# Editing a minibinder against a bacterial YdeI/OmpD-associated family protein

Target sequence: MGVEERPWVEITSRAQWRAWLKANHARETGVWVVTYKKHCGDRHVRWPDVVQECLCFGWIDSQTKRVDDERVRVLATPRKPGSIWSAVNKKHIAELGAKGLITPAGQALIDAAIADGSWTFLDDIDALVVPEDLARALADAEATSRWEAISASERKRHLYAIKVAKRPPTRSKRIAEAVAATRDR

Starting binder, 64 residues: EDEELDPDDIIDIVDENNIEHYDFEGFISLFALLYLGEDEVDFEDIRVSKKEFLEFIEFMKELQ

Structure prediction before any mutation:
């Protein structure tokens, strides 16, 4: 059954979404959560509210599609291993944990992510940490100072591209691209 | 190029490009991290450069 055929669940409050998840989070497949846009007033459910309740139950938002001028739909599914945890997700989890709102199902996914390292995947990108092989390539090209002159955003893009490379030839290519970017400086 | 995108535009672009399976909040947060230097964004009020967002889309497609 394809994702377009998943059930639609229309909500007009955060509490409705939490109640649905409490009753249904053990499902193997997701649903389209239909929400009203900001201009629809009291029926509006904020995007962060949908996401926060997903986190509480070990679910994740994924595809988002327009429905009409008043509504959007978000595919919400059980979270799978290997998902990347954004800084925003981690901020939500800290706040929800302080309020005691994270369920055992949600906590299990968080604990697994901490244990397998996916929890911190983006931290070194955000901190502009240069991995050893890139540092060596920059040094060999006498480009370390020129790398530091590149904007923080461009450096993060190179670091991210290198980090997500699954195969050694791809990683080597992306390192070479990062070094080449310094040559225009 | 001066054109700014609102939330509906962003939703449509991401959908049309079939970007695989980051959570949507996470995908937008990654754009903010990599292109805006921000670790947090209020999507419902977001306004971003069309040029930068399309560059991000192409960047992500190349990484797949």
């Amino acid at each position: 059954m394809g994702v377009e055929e998943r059930p639609w669940v229309e909500i007009t409050s955060r509490a409705q979404w939490r109640a649905w998840l409490k009753a249904n989070h053990a499902r193997e497949t997701g649903v389209w959560v239909v929400t009203y846009k900001k201009h629809c007033g009291d029926r509006h459910v904020r995007w962060p509210d949908v996401v926060q309740e997903c986190l509480c139950f070990g679910w994740i938002d994924s595809q988002t599609k327009r429905v009409d001028d008043e509504r959007v739909r978000v595919l919400a599914t059980p979270r799978k291993p290997g998902s990347i945890w954004s800084a925003v997700n981690k901020k939500h989890i800290a706040e929800l944990g302080a309020k005691g709102l994270i369920t055992p199902a949600g906590q299990a996914l968080i604990d697994a992510a901490i244990a397998d390292g996916s929890w911190t995947f983006l931290d070194d990108i955000d901190a502009l940490v240069v991995p050893e092989d890139l540092a060596r390539a920059l040094a060999d090209a006498e480009a370390t100072s020129r790398w530091e002159a590149i904007s923080a955003s461009e450096r993060k893009r190179h670091l991210y591209a290198i980090k997500v490379a699954k195969r050694p030839p791809t990683r080597s290519k992306r390192i070479a691209e990062a070094v080449a970017a310094t040559r225009d400086r | 190029e001066d054109e700014e995108l609102d939330p509906d535009d962003i939703i449509d672009i991401v959908d049309e490009n079939n970007i695989e399976h980051y959570d949507f909040e996470g995908f937008i947060s990654l754009f903010a991290l990599l292109y805006l230097g921000e670790d947090e964004v209020d999507f419902e009020d977001i306004r971003v450069s069309k040029k930068e967002f399309l560059e991000f889309i192409e960047f992500m497609k190349e990484l797949q």

The target site combines a strand around D61, the aromatic side chains W47 and Y160, and many lysines and arginines. The binder meets it with three helices and their connecting loops. The structures and the direction of every change in binding are computed predictions, unchecked by measurement.

## Design 1: H21V/D39E

H21V/D39E is predicted to bind better than the start and becomes the running best. Loop residue V21, like the histidine, only grazes the target strand, but nearby binder residues Y22, D23 and F24 gain hydrogen bonds to target K80, S86 and D61, respectively. In another loop, D39 sits near the target's acidic D126, whereas E39 has no persistent contact. Better strand pairing or less repulsion could explain the gain.

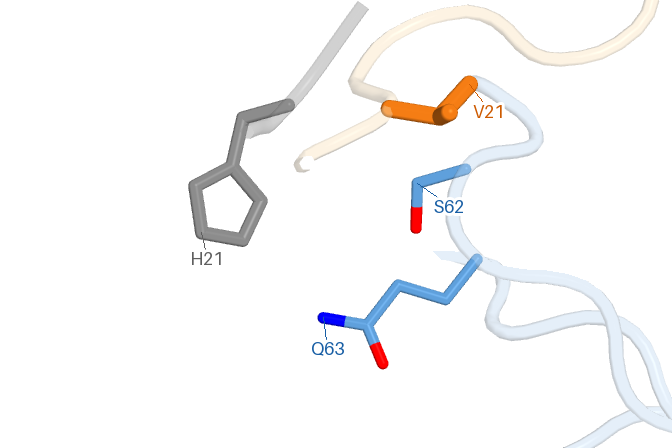
H21V beside target S62 and Q63, with the old side chain gray, the new one orange and target residues blue. The close-ups each come from a single predicted structure, whose polar contacts are dashed; a bond that most other predictions lack is treated as absent in the text.

## Design 2: F43L/E44Y

With F43L/E44Y, predicted affinity is much lower than for the running best. Both loop positions still touch target W47, but Y44 lacks the glutamate's hydrogen bonds to target H44 and the W47 backbone. That loss may matter, as may replacing an aromatic ring with the smaller L43.

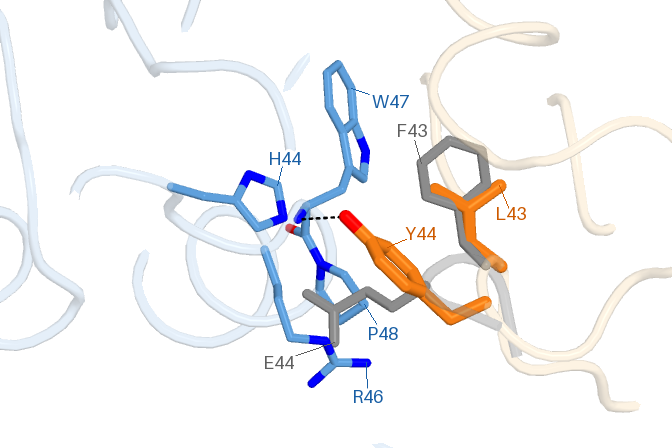
F43L/E44Y near target H44, R46, W47 and P48, with the old binder laid onto the new pose.

## Design 3: D8V/Y22N

D8V/Y22N is predicted to bind worse. In helix 1, valine gives up D8's salt bridges to target K37 and R66. The binder's Y22 rests against target I60, K80 and S83 and hydrogen-bonds to the K80 backbone, while the shorter asparagine hardly reaches the surface. Either loss could be responsible.

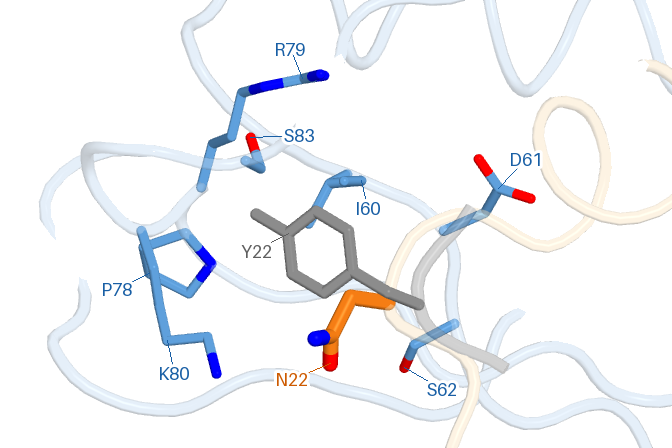
Y22N among target I60, D61, S62, K80 and S83.

## Design 4: Y22K/L34F/E62P

Predicted affinity is lower for Y22K/L34F/E62P. Lysine also loses the tyrosine's packing and hydrogen bond, a plausible cause. In helix 2, F34 keeps the leucine's contacts and adds a backbone hydrogen bond to target S153. Position 62 remains peripheral, though proline could disturb helix 3.

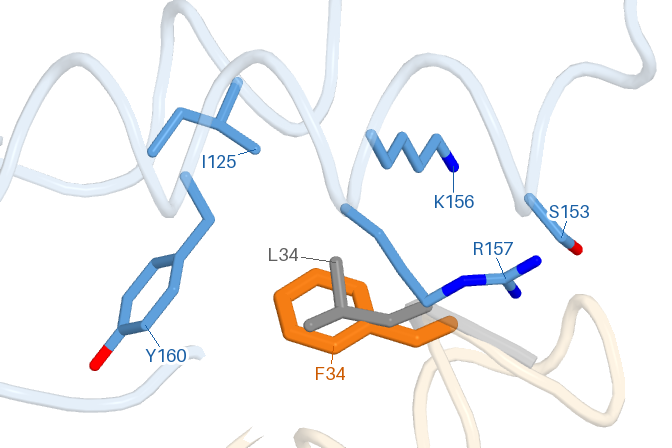
L34F beside target S153, K156, R157 and Y160.

## Design 5: D15W/E25V

D15W/E25V has lower predicted affinity. In helix 1, W15 trades a salt bridge with target K65 for packing against target E4, W32 and K65. In helix 2, V25 keeps its backbone hydrogen bond to target D61 but cannot reproduce the glutamate's bond to target H92. The new packing apparently fails to replace these polar interactions.

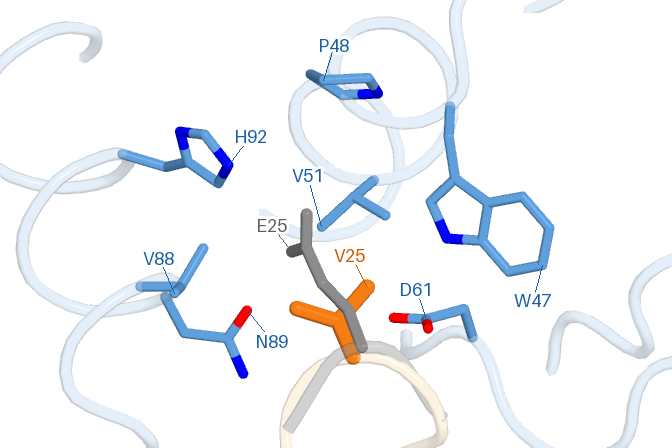
E25V among target W47, V51, D61, V88 and H92.

## Design 6: D8W/Y22W

The D8W/Y22W binder is predicted to bind worse. W8 lies against target K37 and V72 without the former salt bridges. W22 only skims the target strand and loses the hydrogen bond to K80, suggesting that an aromatic ring alone does not reproduce tyrosine's fit.

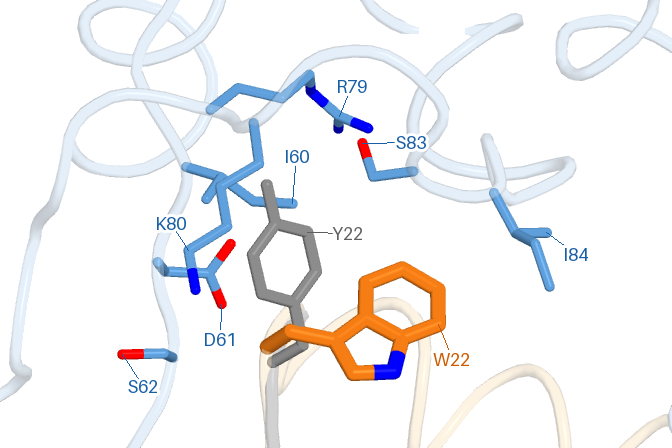
Y22W near target I60, D61, S62 and K80.

## Design 7: E25M/G37R/M60W

For E25M/G37R/M60W, predicted affinity is lower. M25 contacts target W47 and V51 but loses V88 and H92. In helix 3, W60 makes less contact with target Y160 than the flexible methionine does, and loop position 37 stays marginal. The losses at 25 and 60 are both candidate causes.

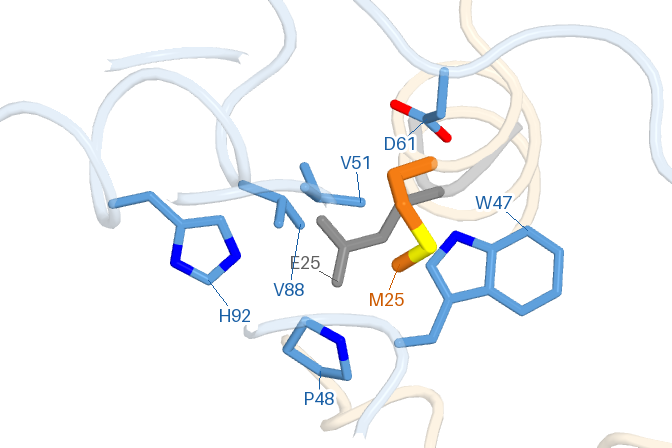
E25M with target W47, V51, V88 and H92.

## Design 8: D15T/L30E

D15T/L30E leaves predicted affinity about the same, so it is not carried forward. T15 loses the salt bridge to target K65, while E30 in helix 2 still lies against target Y160. Helix 3 gains contacts with target V164 and R174. Either both positions are tolerant, or gains and losses cancel.

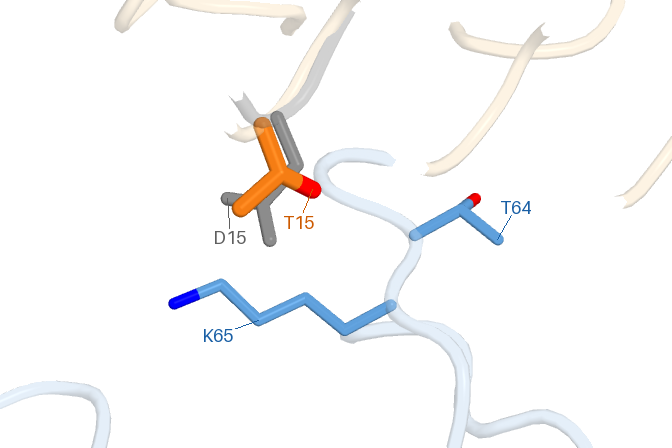
D15T beside target T64 and K65.

## Design 9: D8Y/E25H

D8Y/E25H is predicted to bind about as well as the running best, which stays in place. Y8 replaces the salt bridges with packing against target K37 and V72 and a hydrogen bond to the K38 backbone. H25 loses target H92 but retains V51 and V88. One edit may offset the other.

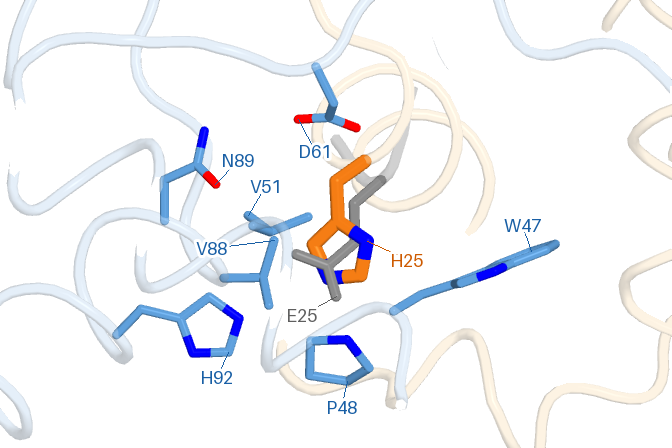
E25H among target V51, D61, V88 and H92.

## Design 10: E25R/L33F

Predicted affinity is lower with E25R/L33F. R25 reverses the charge and touches target W47 in place of V51, V88 and H92. In helix 2, F33 keeps the leucine's partners, target D126 and K156, and adds I125. The contacts make position 25 the likelier cause, though it is not tested alone.

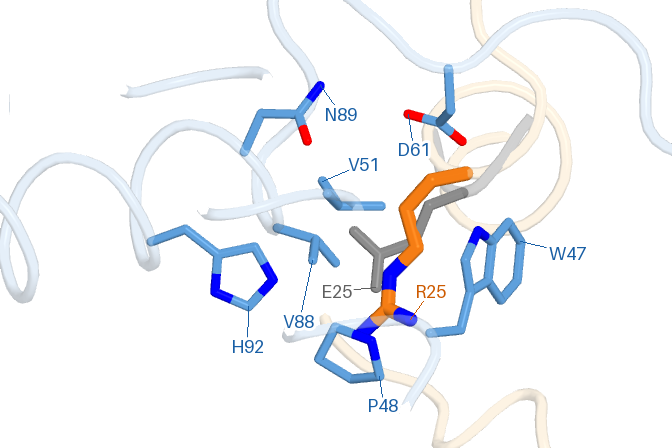
E25R near target W47, V51, V88 and H92.

## Design 11: Y35H/M60D

Y35H/M60D is predicted to bind worse. H35 in helix 2 meets target R157 as the tyrosine does, but the short, charged D60 loses the methionine's contact with target Y160. Less nonpolar packing may contribute, along with the distant loss of binder D8's salt bridge to target K37.

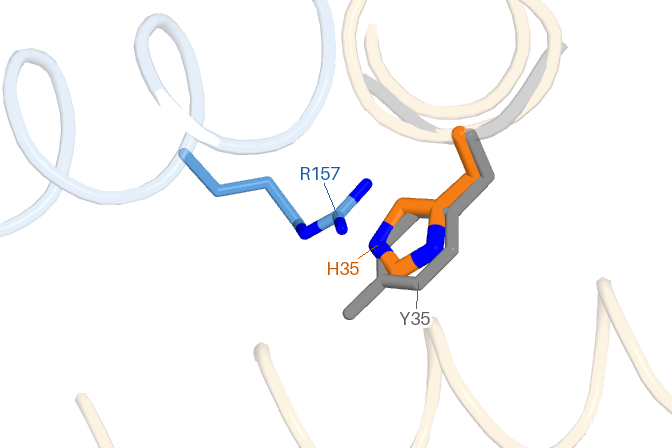
Y35H beside target R157.

## Design 12: F24T/G26Y

F24T/G26Y gives much lower predicted affinity. At the start of helix 2, F24 sets its ring against target W47 and T64 while its backbone pairs with D61. T24 still touches W47, but bonds to target S62 and T64 instead. Y26 adds bulk against target I84, S86 and L122, and binder Y22 and D23 lose hydrogen bonds. Together the edits appear to unseat this segment.

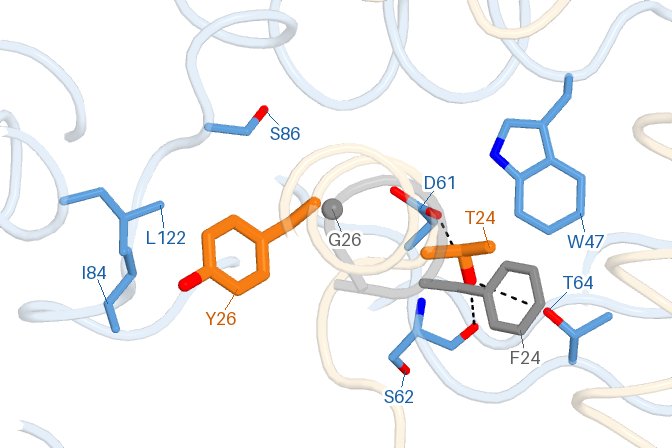
F24T/G26Y with target W47, D61, S62, T64, I84, S86 and L122.

## Design 13: D8Y/Y35F/D45E

With D8Y/Y35F/D45E, predicted affinity is higher, and these edits join H21V/D39E in the running best. Y8 again exchanges salt bridges for contact with target K37 and V72 and a hydrogen bond to the K38 backbone. F35 stays against target R157, and loop residue E45 preserves the salt bridge to target K38. Position 8 changes most visibly, but D8Y also appears in the neutral design 9, so it cannot take sole credit.

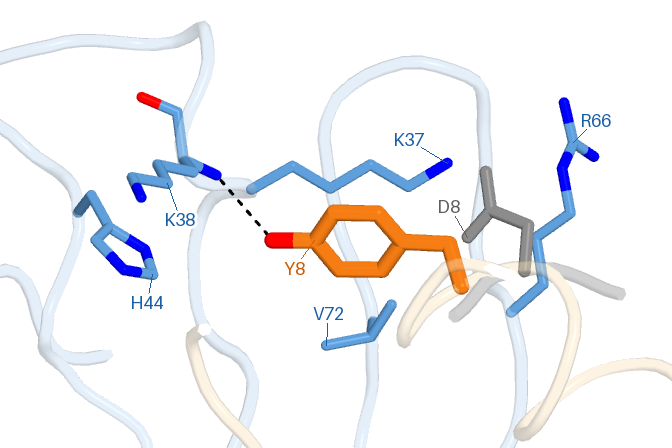
D8Y among target K37, K38, R66 and V72.

## Design 14: D23N/F24L/E39T

D23N/F24L/E39T is predicted to bind much worse than the new running best. N23 removes a negative charge near target D61 but loses the hydrogen bonds to S86 and N89. L24 keeps target W47 while losing S62 and T64, and backbone bonding along the strand thins. T39 eases the repulsion that E39 now has with target D126. The lost fit seems to outweigh any electrostatic relief.

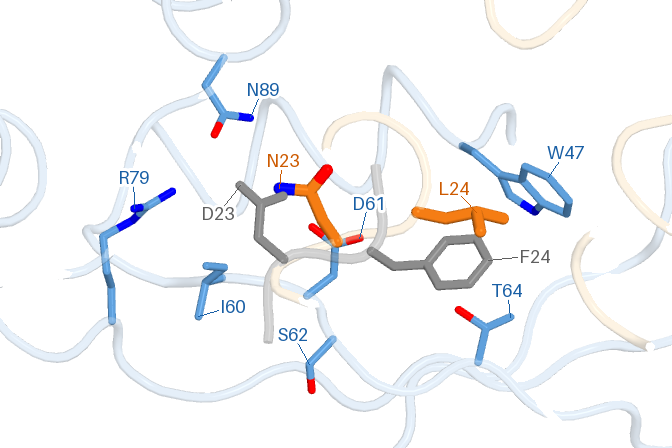
D23N/F24L near target W47, D61, S62, T64 and N89.

## Design 15: D12W/F35W/E39R

Predicted affinity is essentially unchanged by D12W/F35W/E39R, and the edits are not kept. W12 in helix 1 reaches target R66, W35 adds a backbone hydrogen bond to target S153, and R39 forms a salt bridge with target D126. Losses elsewhere may balance these gains: binder D23 no longer bonds to target S86 and N89, nor binder E40 to target K91.

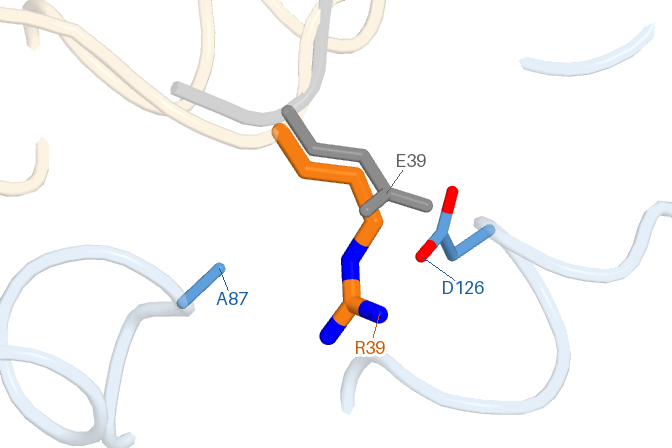
E39R beside target A87 and D126.

## Design 16: D12E/L36R/F43W

For D12E/L36R/F43W, predicted affinity is much lower. E12 gains a salt bridge to target R66, position 36 in helix 2 remains at the fringe, and W43 touches target W47 as the phenylalanine does. These contacts do not explain the drop.

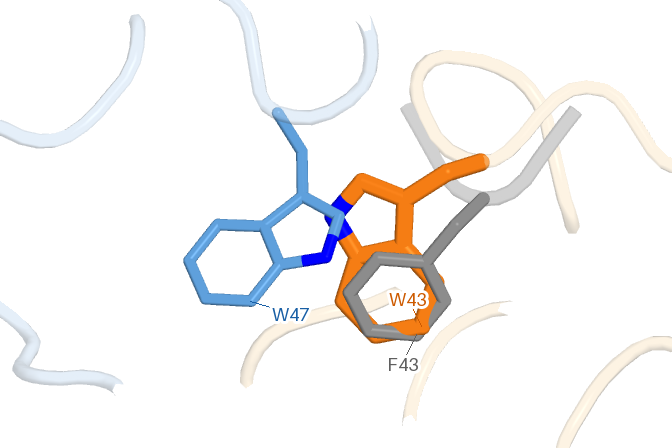
F43W beside target W47.

## Design 17: D23L/E25M/L33Y

The D23L/E25M/L33Y binder is predicted to bind much worse. The nonpolar L23 and M25 lose hydrogen bonds to target S86, N89 and H92, and position 23 no longer pairs with the target's D61 backbone. Y33 gains hydrogen bonds to target D126, apparently too little to compensate.

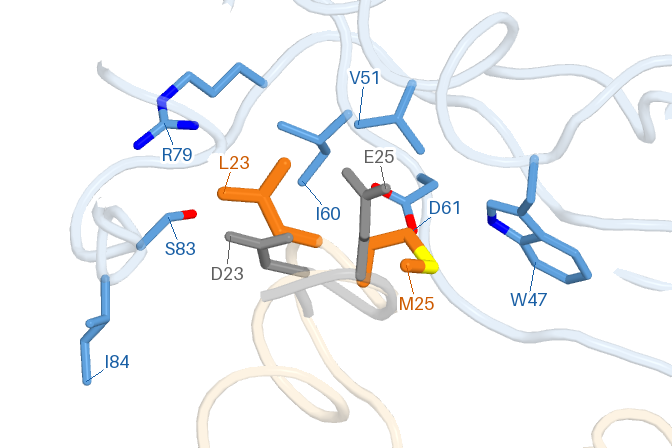
D23L/E25M among target W47, V51, I60, D61 and S83.

## Design 18: L34K/F43V/E44I

L34K/F43V/E44I has much lower predicted affinity. The binder cannot be placed reliably, so its new contacts are unknown. In the earlier pose, K34 would bring positive charge near target K156 and R157, V43 would offer less surface to target W47, and I44 would lack the glutamate's hydrogen-bonding group. Any of these could contribute.

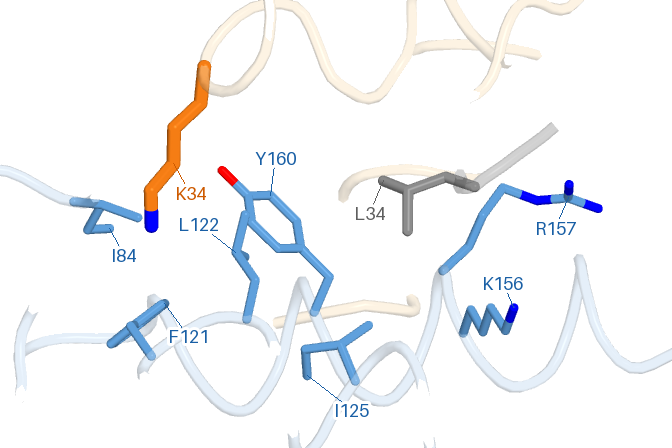
L34K near target K156, R157 and Y160, with the variant laid onto the earlier design's pose.

## The final design

Design 13 is the overall best. It carries D8Y/H21V/Y35F/D39E/D45E and is predicted to bind much better than the start, with a confidently modelled interface.

Final sequence: EDEELDPYDIIDIVDENNIEVYDFEGFISLFALLFLGEEEVDFEEIRVSKKEFLEFIEFMKELQ

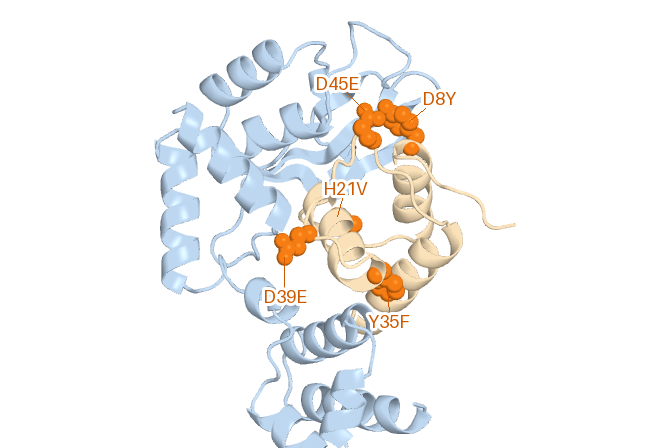
The final complex, with the target pale blue, the binder pale orange and side chains that differ from the start as orange spheres.

## What this target wants from a binder

Every design combines edits, so preferences at single positions are inferences.

The predictions favor keeping binder residues 21–25 seated along the target strand, with backbone pairing to D61 and Q63. The preferred side chains are tyrosine at 22 against target I60 and K80, aspartate at 23 for target S86 and N89, phenylalanine at 24 against target W47 and T64, and glutamate at 25 for target H92. Histidine at 25 is tolerated alongside D8Y.

Around target W47, they also favor phenylalanine at binder position 43 and a hydrogen-bonding glutamate at 44, with an acid at 45 for target K38. The target helix bearing R157 and Y160 suits hydrophobic partners, here binder L34, F35, F59, M60 and L63. Tyrosine at 8 fits beside target K37 and V72, while binder positions 15, 30 and 39 accept some variation.

The predictions disfavor replacing binder Y22, shrinking F24, making positions 23 or 25 nonpolar, putting aspartate at 60, and altering the F43–E44 pair. Extra peripheral contacts do not raise predicted affinity when the central hydrogen bonds and packing are lost.